Target, ferrous ion transport protein A from Lactococcus: MKTLNNTHIGQIYYIHKIIGKNQAKLRDLGMISDKKITLISTDGENAIVKIDETRLALSSEFLEQIFVKEERSSEDIIGLAHLQVGQTGVVRMIDATSDIRRRLMDMGITRGTSVHLQKLAPLGDPLELRLRGYSLSLRKTDAEKIKVVLER

Starting nanobody, numbered sequentially along the chain: QVQLQESGGGLVQAGGSLRLSCTTSGFTFNLQLISWFRQAPGEEREFVGAILLSDGSTDYADSVKGRFTISRDNAKNTFYLQMNSLKTEDTAVYYCAAAEIVNLFDYGRSYYDYWGQGTQVTVSS

The predicted pose of the binder on its target:
């Protein structure tokens, strides 16, 4: 696992994690776990990176904050309902009808959101989640529709 | 921290010219883009133009193309907006803004990290 500044220009990598003060902004710009990323150019001070079809200009300092890997971690994708207490997952997709998807997104469950399982009621329902600085109680049936990438 | 200070606003007759300045200070190493925005009364803040700090290339809103020009001084800490052939529609508070991370195809206001206080430009008929 390496930082983006130590990658080969033009090669496709996949985001593992982002650290530092700008991580929320980088996520809003599309830098989320397992997204394709390519270092397009750098002159040692400035860099151009590509995320899917978007080109971003940023200082080379930020490349040290972006950890990447050569392959996707598809084995790390689980349903939110399968998190263990104390685990955190990053939302990858919501596999639901448009009405249900909109409701879940309105509750703050959007692609790239970190979701921590604080506790689990008896029989696994509901789940008490922590996200975006607040707590949210979610039914297991809704949690089954949410796919997350497990964080270590 | 980056600080931005606009200056050069004022009253000018239609058809006239005015040059705005934006002076940057503080920790500017990570800046990628300096842009000008404007806000007329009752309107949303709108993009005017931008200069990419890495190569000096510029881009402008259609409403000002050919009339407005962005440039940078030799010390690279002051940016200018030269406004020519001014129209009454150009009346607004003009803001300088700076971003450390730039989407090259989207100048949305939310991407800018630092803003100046604004300078009033009034174009009289």
């Amino acid at each position: 696992m390496k930082t983006l500044n130590n990658t080969h220009i033009g090669q496709i990598y996949y985001i593992h994690k982002i650290i530092g003060k700008n991580q929320a902004k980088l996520r809003d710009l599309g830098m989320i776990s397992d997204k394709k990323i390519t270092l397009i150019s750098t002159d040692g001070e400035n860099a151009i990176v590509k995320i899917d079809e978007t080109r971003l200009a940023l200082s080379s300092e930020f490349l040290e904050q972006i950890f990447v890997k050569e392959e996707r971690s598809s084995e790390d994708i689980i349903g939110l309902a399968h998190l263990q207490v104390g685990q955190t997952g990053v939302v990858r997709m919501i596999d639901a009808t448009s009405d249900i998807r909109r409701r879940l997104m309105d509750m703050g469950i959007t692609r790239g959101t970190s979701v921590h399982l604080q506790k689990l009621a008896p029989l696994g329902d509901p789940l008490e989640l922590r996200l975006r600085g607040y707590s949210l109680s979610l039914r297991k049936t809704d949690a089954e529709k949410i796919k997350v990438v497990l964080e270590r | 921290q980056v600080q931005l200070q606009e200056s050069g606003g004022g009253l000018v007759q239609a058809g006239g010219s005015l040059r705005l300045s934006c002076t940057t200070s503080g920790f500017t190493f990570n800046l990628q883009l300096i842009s000008w925005f404007r806000q007329a009364p009752g309107e949303e803040r709108e993009f005017v133009g931008a200069i990419l700090l890495s190569d000096g290339s510029t881009d402008y809103a259609d409403s000002v193309k050919g009339r407005f020009t962005i440039s940078r001084d030799n010390a690279k800490n002051t940016f200018y907006l030269q406004m020519n052939s001014l129209k009454t529609e150009d009346t607004a508070v003009y803001y300088c803004a700076a971003a450390e991370i730039v989407n090259l195809f989207d100048y949305g206001r939310s991407y800018y990290d630092y803003w100046g206080q604004g300078t009033q430009v009034t174009v009289s008929s």

All structures and binding outcomes here are computed predictions, not laboratory measurements.

What happens if the binder's glutamine 32 changes to serine, leucine 52 to asparagine, serine 54 to glutamine and isoleucine 101 to glutamate?

Prediction: The mutant is predicted to weaken binding, so the starting design remains the parent, the best design so far. Neither can be placed reliably on the target, so contacts offer no explanation.

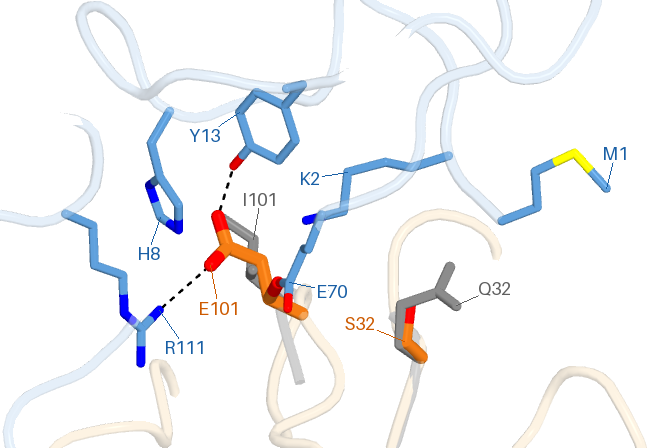
Isoleucine 101 to glutamate and glutamine 32 to serine (old side chains gray, new orange), with the parent overlaid on the mutant's pose near target His8, Tyr13 and Arg111 (blue). Each close-up shows one of several predicted models, with close polar atoms joined by dashes; a bond that most other predictions lack is treated as absent in the text.

What about asparagine 103 to isoleucine, in the CDR3 loop?

Prediction: This mutation is predicted to strengthen binding greatly and is carried forward. The nanobody now takes a credible position, with its Ile103 against target Leu29, Thr54 and Leu56. A branched hydrocarbon probably suits that leucine-rich patch better than a polar amide.

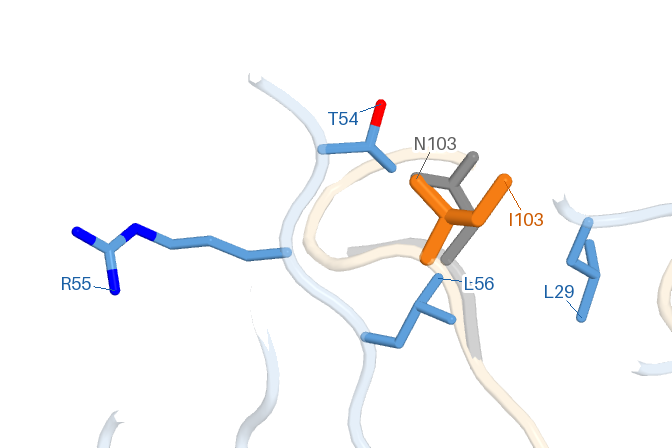
Asparagine 103 to isoleucine, beside target Leu29, Thr54, Arg55 and Leu56.

How does a mutant fare with asparagine 30 to proline, leucine 52 to arginine, isoleucine 101 to leucine and tyrosine 111 to serine?

Prediction: Binding is predicted to weaken sharply, and the placement becomes uncertain. In the parent, Asn30 hydrogen-bonds to target Ser59, Ile101 nestles among target Lys25, Leu26, Leu29 and Phe62, and Tyr111 meets target Lys25 and Leu29. Disturbing any of these could contribute.

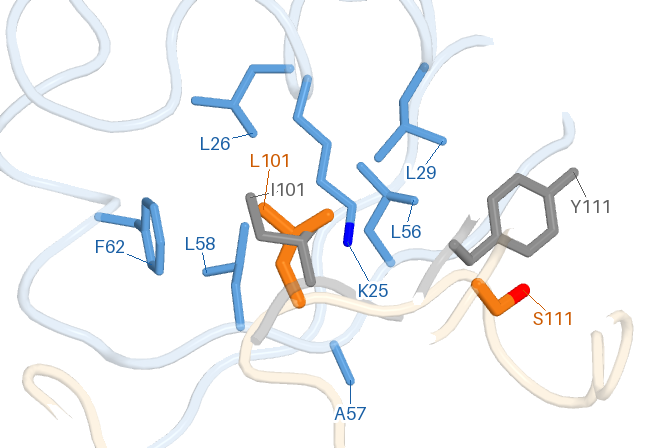
Isoleucine 101 to leucine and tyrosine 111 to serine, near target Lys25, Leu29 and Phe62.

What does leucine 52 to glutamine do in CDR2?

Prediction: It is predicted to weaken binding greatly, leaving no dependable pose. The parent's Leu52 only grazes target Ala57, so its contacts do not explain so large an effect.

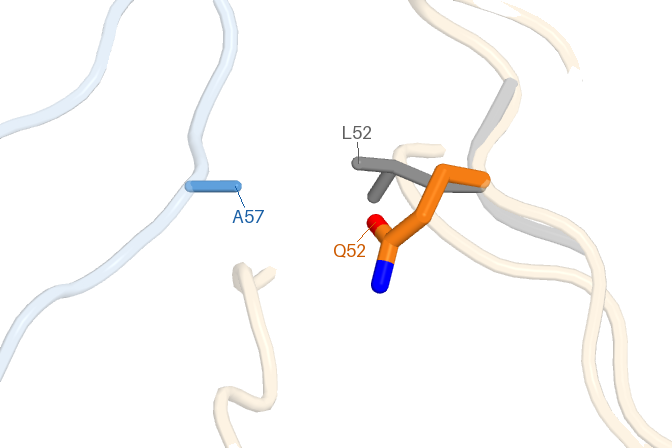
Leucine 52 to glutamine near target Ala57, with the mutant overlaid on the parent's pose.

What follows from asparagine 30 to serine, glutamine 32 to asparagine, glutamate 100 to threonine and tyrosine 107 to asparagine?

Prediction: Together they are predicted to weaken binding severely, and no clear binding arrangement emerges. The parent's Gln32 hydrogen-bonds to target Asn46, and its Glu100 leans on target Phe62. Shorter side chains may not reach these partners, though neither mutation is tested alone.

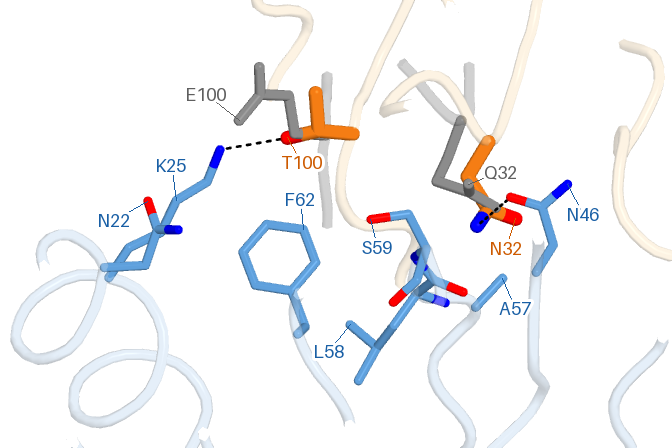
Glutamine 32 to asparagine and glutamate 100 to threonine, near target Lys25, Asn46 and Phe62.

And asparagine 30 to serine with glutamine 32 to methionine, phenylalanine 105 to glycine and tyrosine 111 to isoleucine?

Prediction: This set is predicted to strengthen binding, and all four mutations join the parent. In CDR1, Ser30 and Met32 give up hydrogen bonds to target Ser59 and Asn46, but Met32 lies along target Asn46, Ala57 and Leu58. In CDR3, Ile111 rests on target Lys25 and Leu29, Glu100 gains a salt bridge to that lysine, and position 105 has no lasting contact before or after. Nonpolar packing and the new charge pair may outweigh the lost contacts, but no single mutation can take the credit.

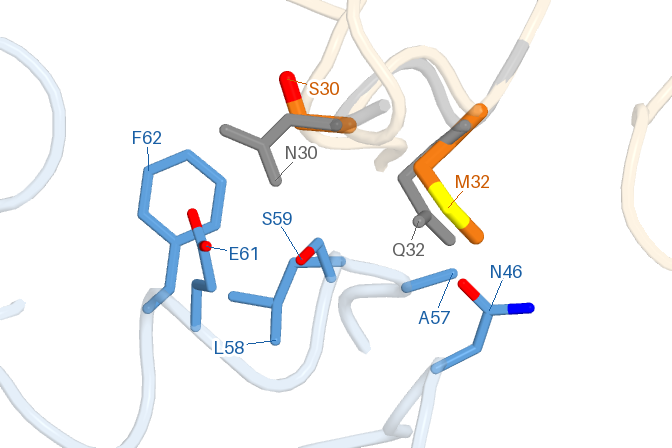
Glutamine 32 to methionine and asparagine 30 to serine, near target Asn46, Ala57, Leu58 and Ser59.

What comes of glutamate 100 to glutamine, isoleucine 103 to valine, isoleucine 111 to leucine and aspartate 113 to serine?

Prediction: Binding is predicted to weaken greatly, with no trustworthy placement. The binder loses both acids that form salt bridges with target Lys25, a plausible cause, although both isoleucines being replaced also touch target Leu29.

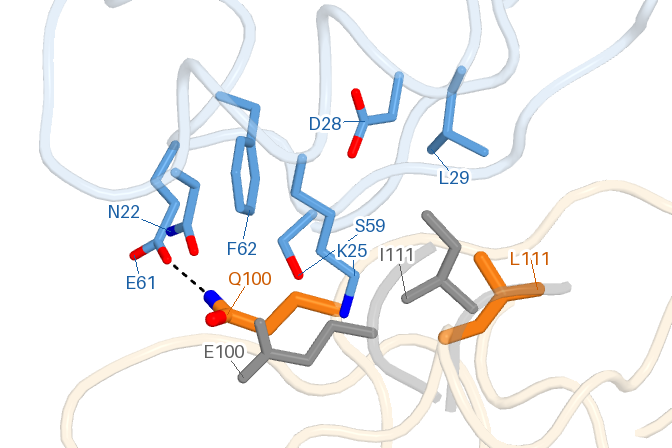
Glutamate 100 to glutamine and isoleucine 111 to leucine, near target Lys25, Leu29 and Phe62.

How do phenylalanine 29 to tyrosine and glutamate 100 to lysine affect the binder?

Prediction: The pair is predicted to weaken binding. Binder Tyr29 lacks the phenylalanine's contact with target Glu61. Binder Lys100 still touches target Phe62, but its positive charge cannot pair with target Lys25, which probably contributes.

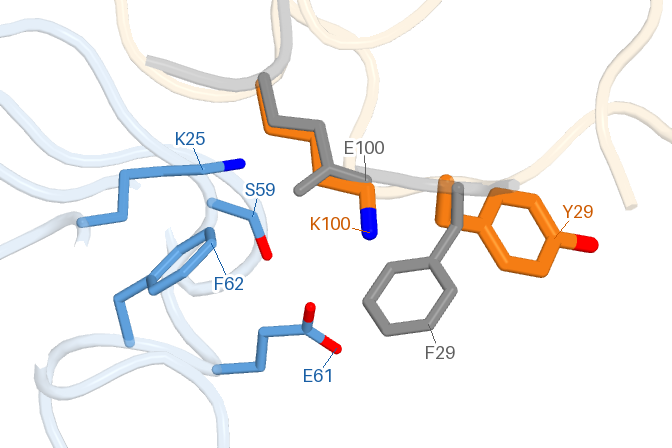
Glutamate 100 to lysine and phenylalanine 29 to tyrosine, near target Lys25, Glu61 and Phe62.

What is the effect of valine 102 to glutamate in CDR3?

Prediction: This mutation is predicted to weaken binding drastically, and the pose becomes unreliable. The parent's Val102 makes a backbone-to-backbone hydrogen bond with Ala57 on a target strand. Glutamate has the same backbone, so the likely difficulty is accommodating a charge so close to that strand.

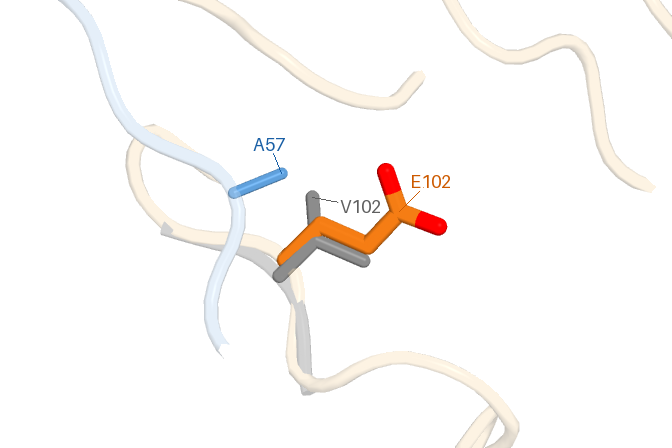
Valine 102 to glutamate, beside target Ala57.

What if phenylalanine 29 goes to glycine and isoleucine 111 to arginine?

Prediction: Binding is predicted to stay about the same, and the parent is retained. Binder position 29 loses contact with target Glu61, while Arg111 lies against target Lys25 despite their like charges. Both positions may be fairly tolerant, or the two effects may cancel.

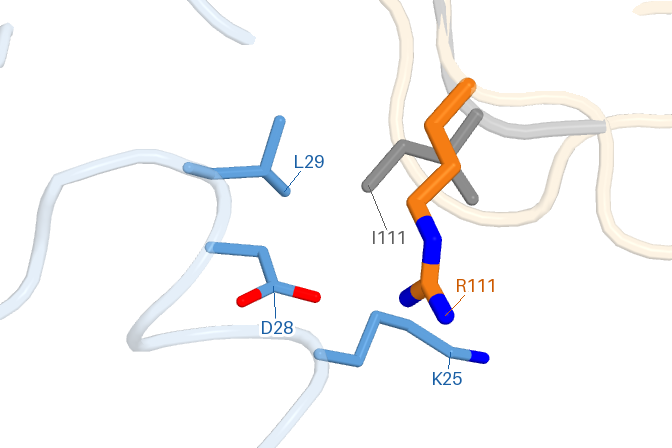
Isoleucine 111 to arginine, near target Lys25, Asp28 and Leu29.

Where do methionine 32 to leucine and valine 102 to isoleucine lead?

Prediction: They are predicted to weaken binding substantially. Binder Ile102 keeps the backbone bond and adds packing against target Ala57, but Leu32 misses target Asn46, and binder Leu104 loses target Leu56. Both replacements are hydrophobic, suggesting that shape matters along this strand.

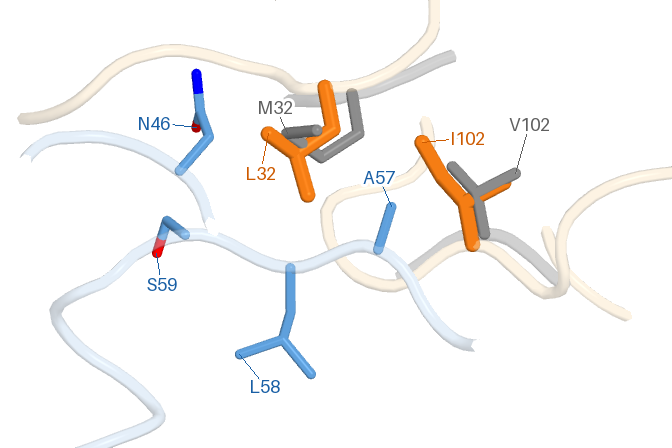
Methionine 32 to leucine and valine 102 to isoleucine, near target Asn46, Ala57 and Leu58.

How about serine 54 to threonine with leucine 104 to histidine?

Prediction: The mutant is predicted to weaken binding greatly and finds no convincing position. The parent's Ser54 merely brushes target Asn46, whereas its Leu104 contacts target Ile48, Arg55, Leu56 and Ala57 and pairs backbones with that arginine. Putting a polar ring there seems the likelier cause, though the mutations are not separated.

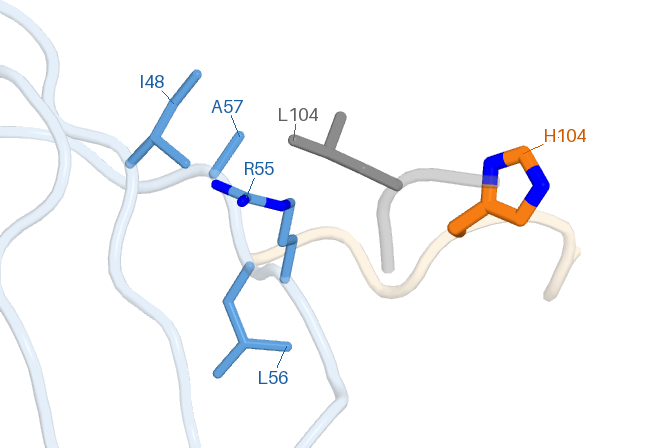
Leucine 104 to histidine, beside target Ile48, Arg55, Leu56 and Ala57.

What results from phenylalanine 29 to serine and tyrosine 107 to proline?

Prediction: These mutations are predicted to strengthen binding, and both are kept. Binder position 29 trades packing against target Glu61 for a light touch on target Ser59, and position 107 has no stable contact either way. The contacts leave the gain unexplained, though proline may stiffen CDR3 helpfully.

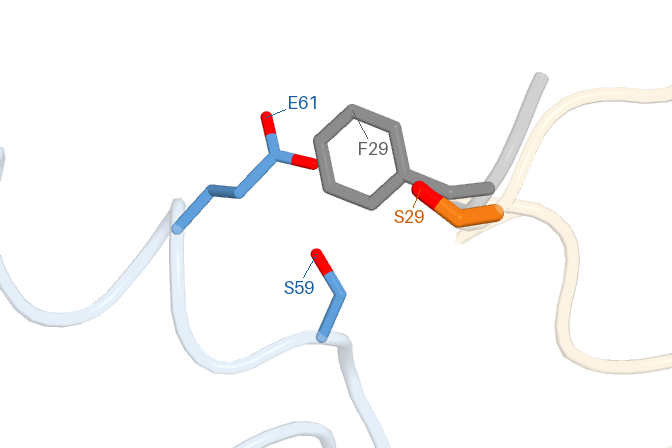
Phenylalanine 29 to serine, near target Ser59 and Glu61.

How does this parent respond to glutamate 100 to threonine and isoleucine 111 to asparagine?

Prediction: Binding is predicted to weaken. Binder Thr100 keeps target Phe62 but offers target Lys25 a hydrogen bond in place of a salt bridge. Binder Asn111 loses target Leu29 and scarcely reaches the lysine. Reduced charge pairing and nonpolar cover may both count.

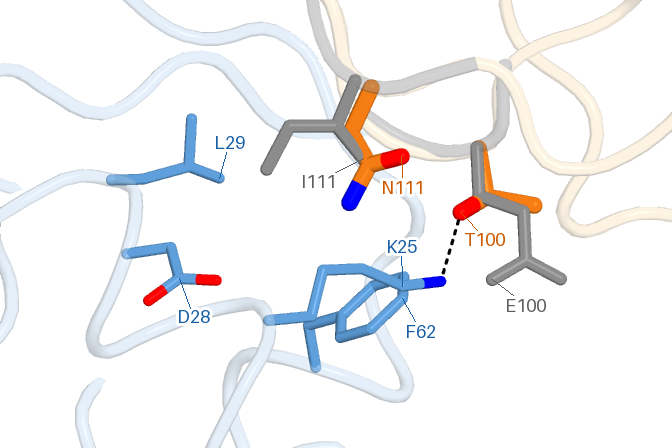
Glutamate 100 to threonine and isoleucine 111 to asparagine, near target Lys25, Leu29 and Phe62.

What about glutamate 100 to tyrosine with aspartate 113 to glutamine?

Prediction: The combination is predicted to weaken binding sharply. Binder Tyr100 still meets target Phe62, but Gln113 makes no lasting contact and both salt bridges to target Lys25 vanish. Aromatic packing apparently cannot make up for them.

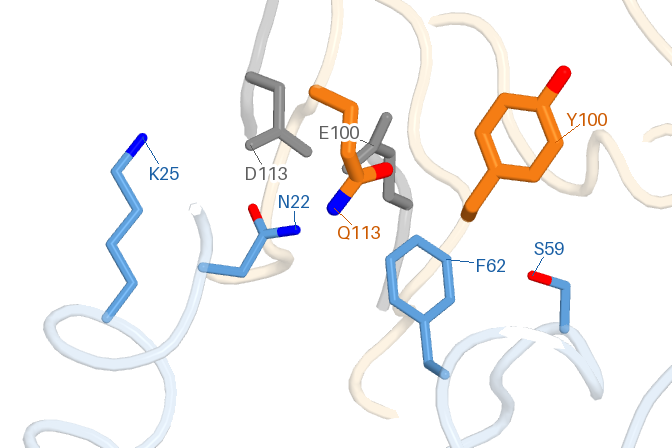
Glutamate 100 to tyrosine and aspartate 113 to glutamine, near target Lys25 and Phe62.

What do methionine 32 to isoleucine and isoleucine 103 to methionine do?

Prediction: This exchange is predicted to weaken binding greatly. Binder Ile32 retains the same target neighbours, while Met103 leaves target Leu29 and Leu56 for Thr54. Losing the leucine patch is a plausible cause, although branching at position 32 may also hurt.

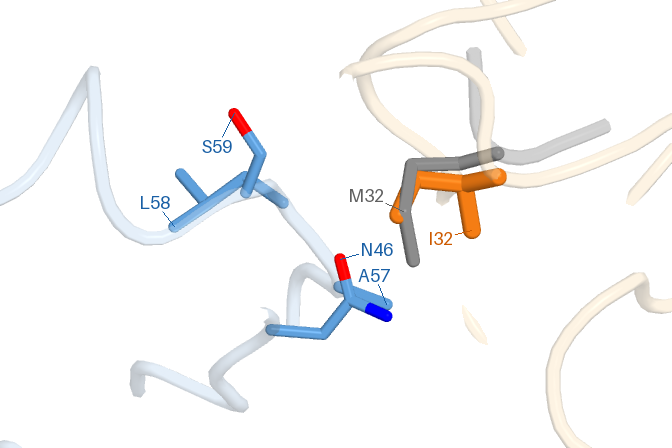
Methionine 32 to isoleucine, near target Asn46, Ala57 and Leu58.

How does proline 107 to asparagine fare?

Prediction: It is predicted to weaken binding. Neither residue steadily touches the target, so the effect is presumably indirect, consistent with proline's ring restraining the loop.

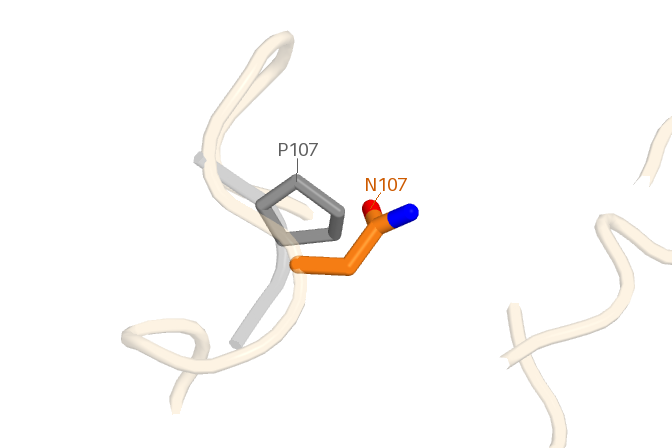
Proline 107 to asparagine, with no target residue close enough to draw.

What happens with methionine 32 to phenylalanine and valine 102 to methionine?

Prediction: Binding is predicted to weaken severely. Both positions keep their target partners, and Met102 adds packing against target Ala57, while binder Ile101 loses target Leu56. The contacts explain little, though bulkier side chains may disturb the fit.

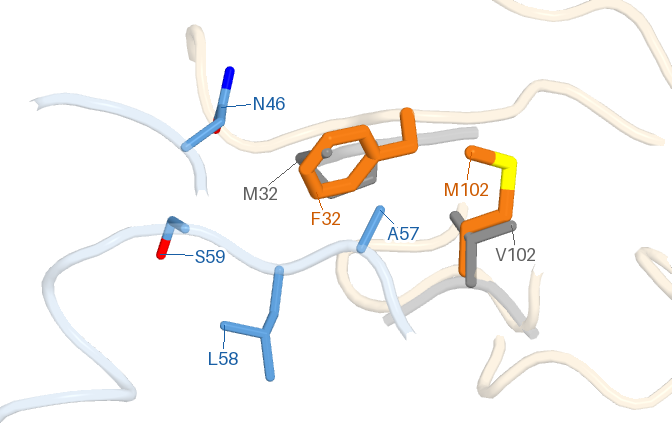
Methionine 32 to phenylalanine and valine 102 to methionine, near target Asn46, Ala57 and Leu58.

The best design carries Ser29, Ser30, Met32, Ile103, Gly105, Pro107 and Ile111. It is predicted to bind far more strongly than the start, with moderate confidence in the modelled interface.

Final sequence: QVQLQESGGGLVQAGGSLRLSCTTSGFTSSLMLISWFRQAPGEEREFVGAILLSDGSTDYADSVKGRFTISRDNAKNTFYLQMNSLKTEDTAVYYCAAAEIVILGDPGRSIYDYWGQGTQVTVSS

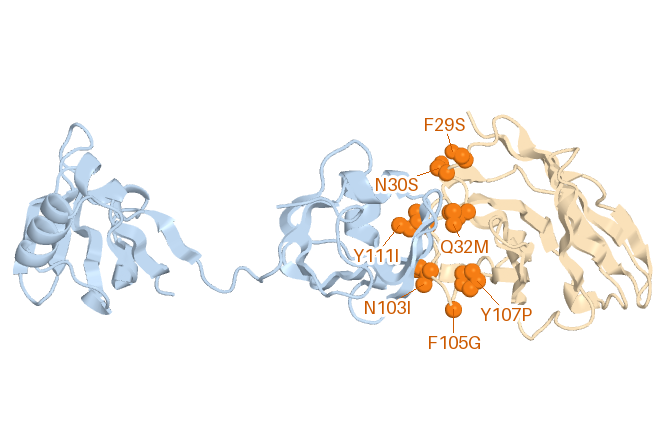
The final complex, with the target pale blue, the binder pale orange and side chains that differ from the start as orange spheres.

The predictions favor a binder whose CDR3 lays a hydrophobic stretch across the target's helices and strand. Binder Ile101 and Ile103 cover target Leu29 and Leu56, with Ile101 also reaching target Leu58 and Phe62. Binder Val102 and Leu104 pair backbones with target Ala57 and Arg55. Around this core, the predictions favor acids at binder positions 100 and 113 for target Lys25, a side chain at 111 that can lie against that lysine, flexible methionine at 32, leucine at 52 and proline at 107.

They argue against glutamate at 102, polar amides at 52, 103 and 107, and removing the two acids. Even hydrophobic replacements at 32, 102 and 103 fare poorly in the combinations tried, so this target appears to want a particular shape as well as nonpolar chemistry.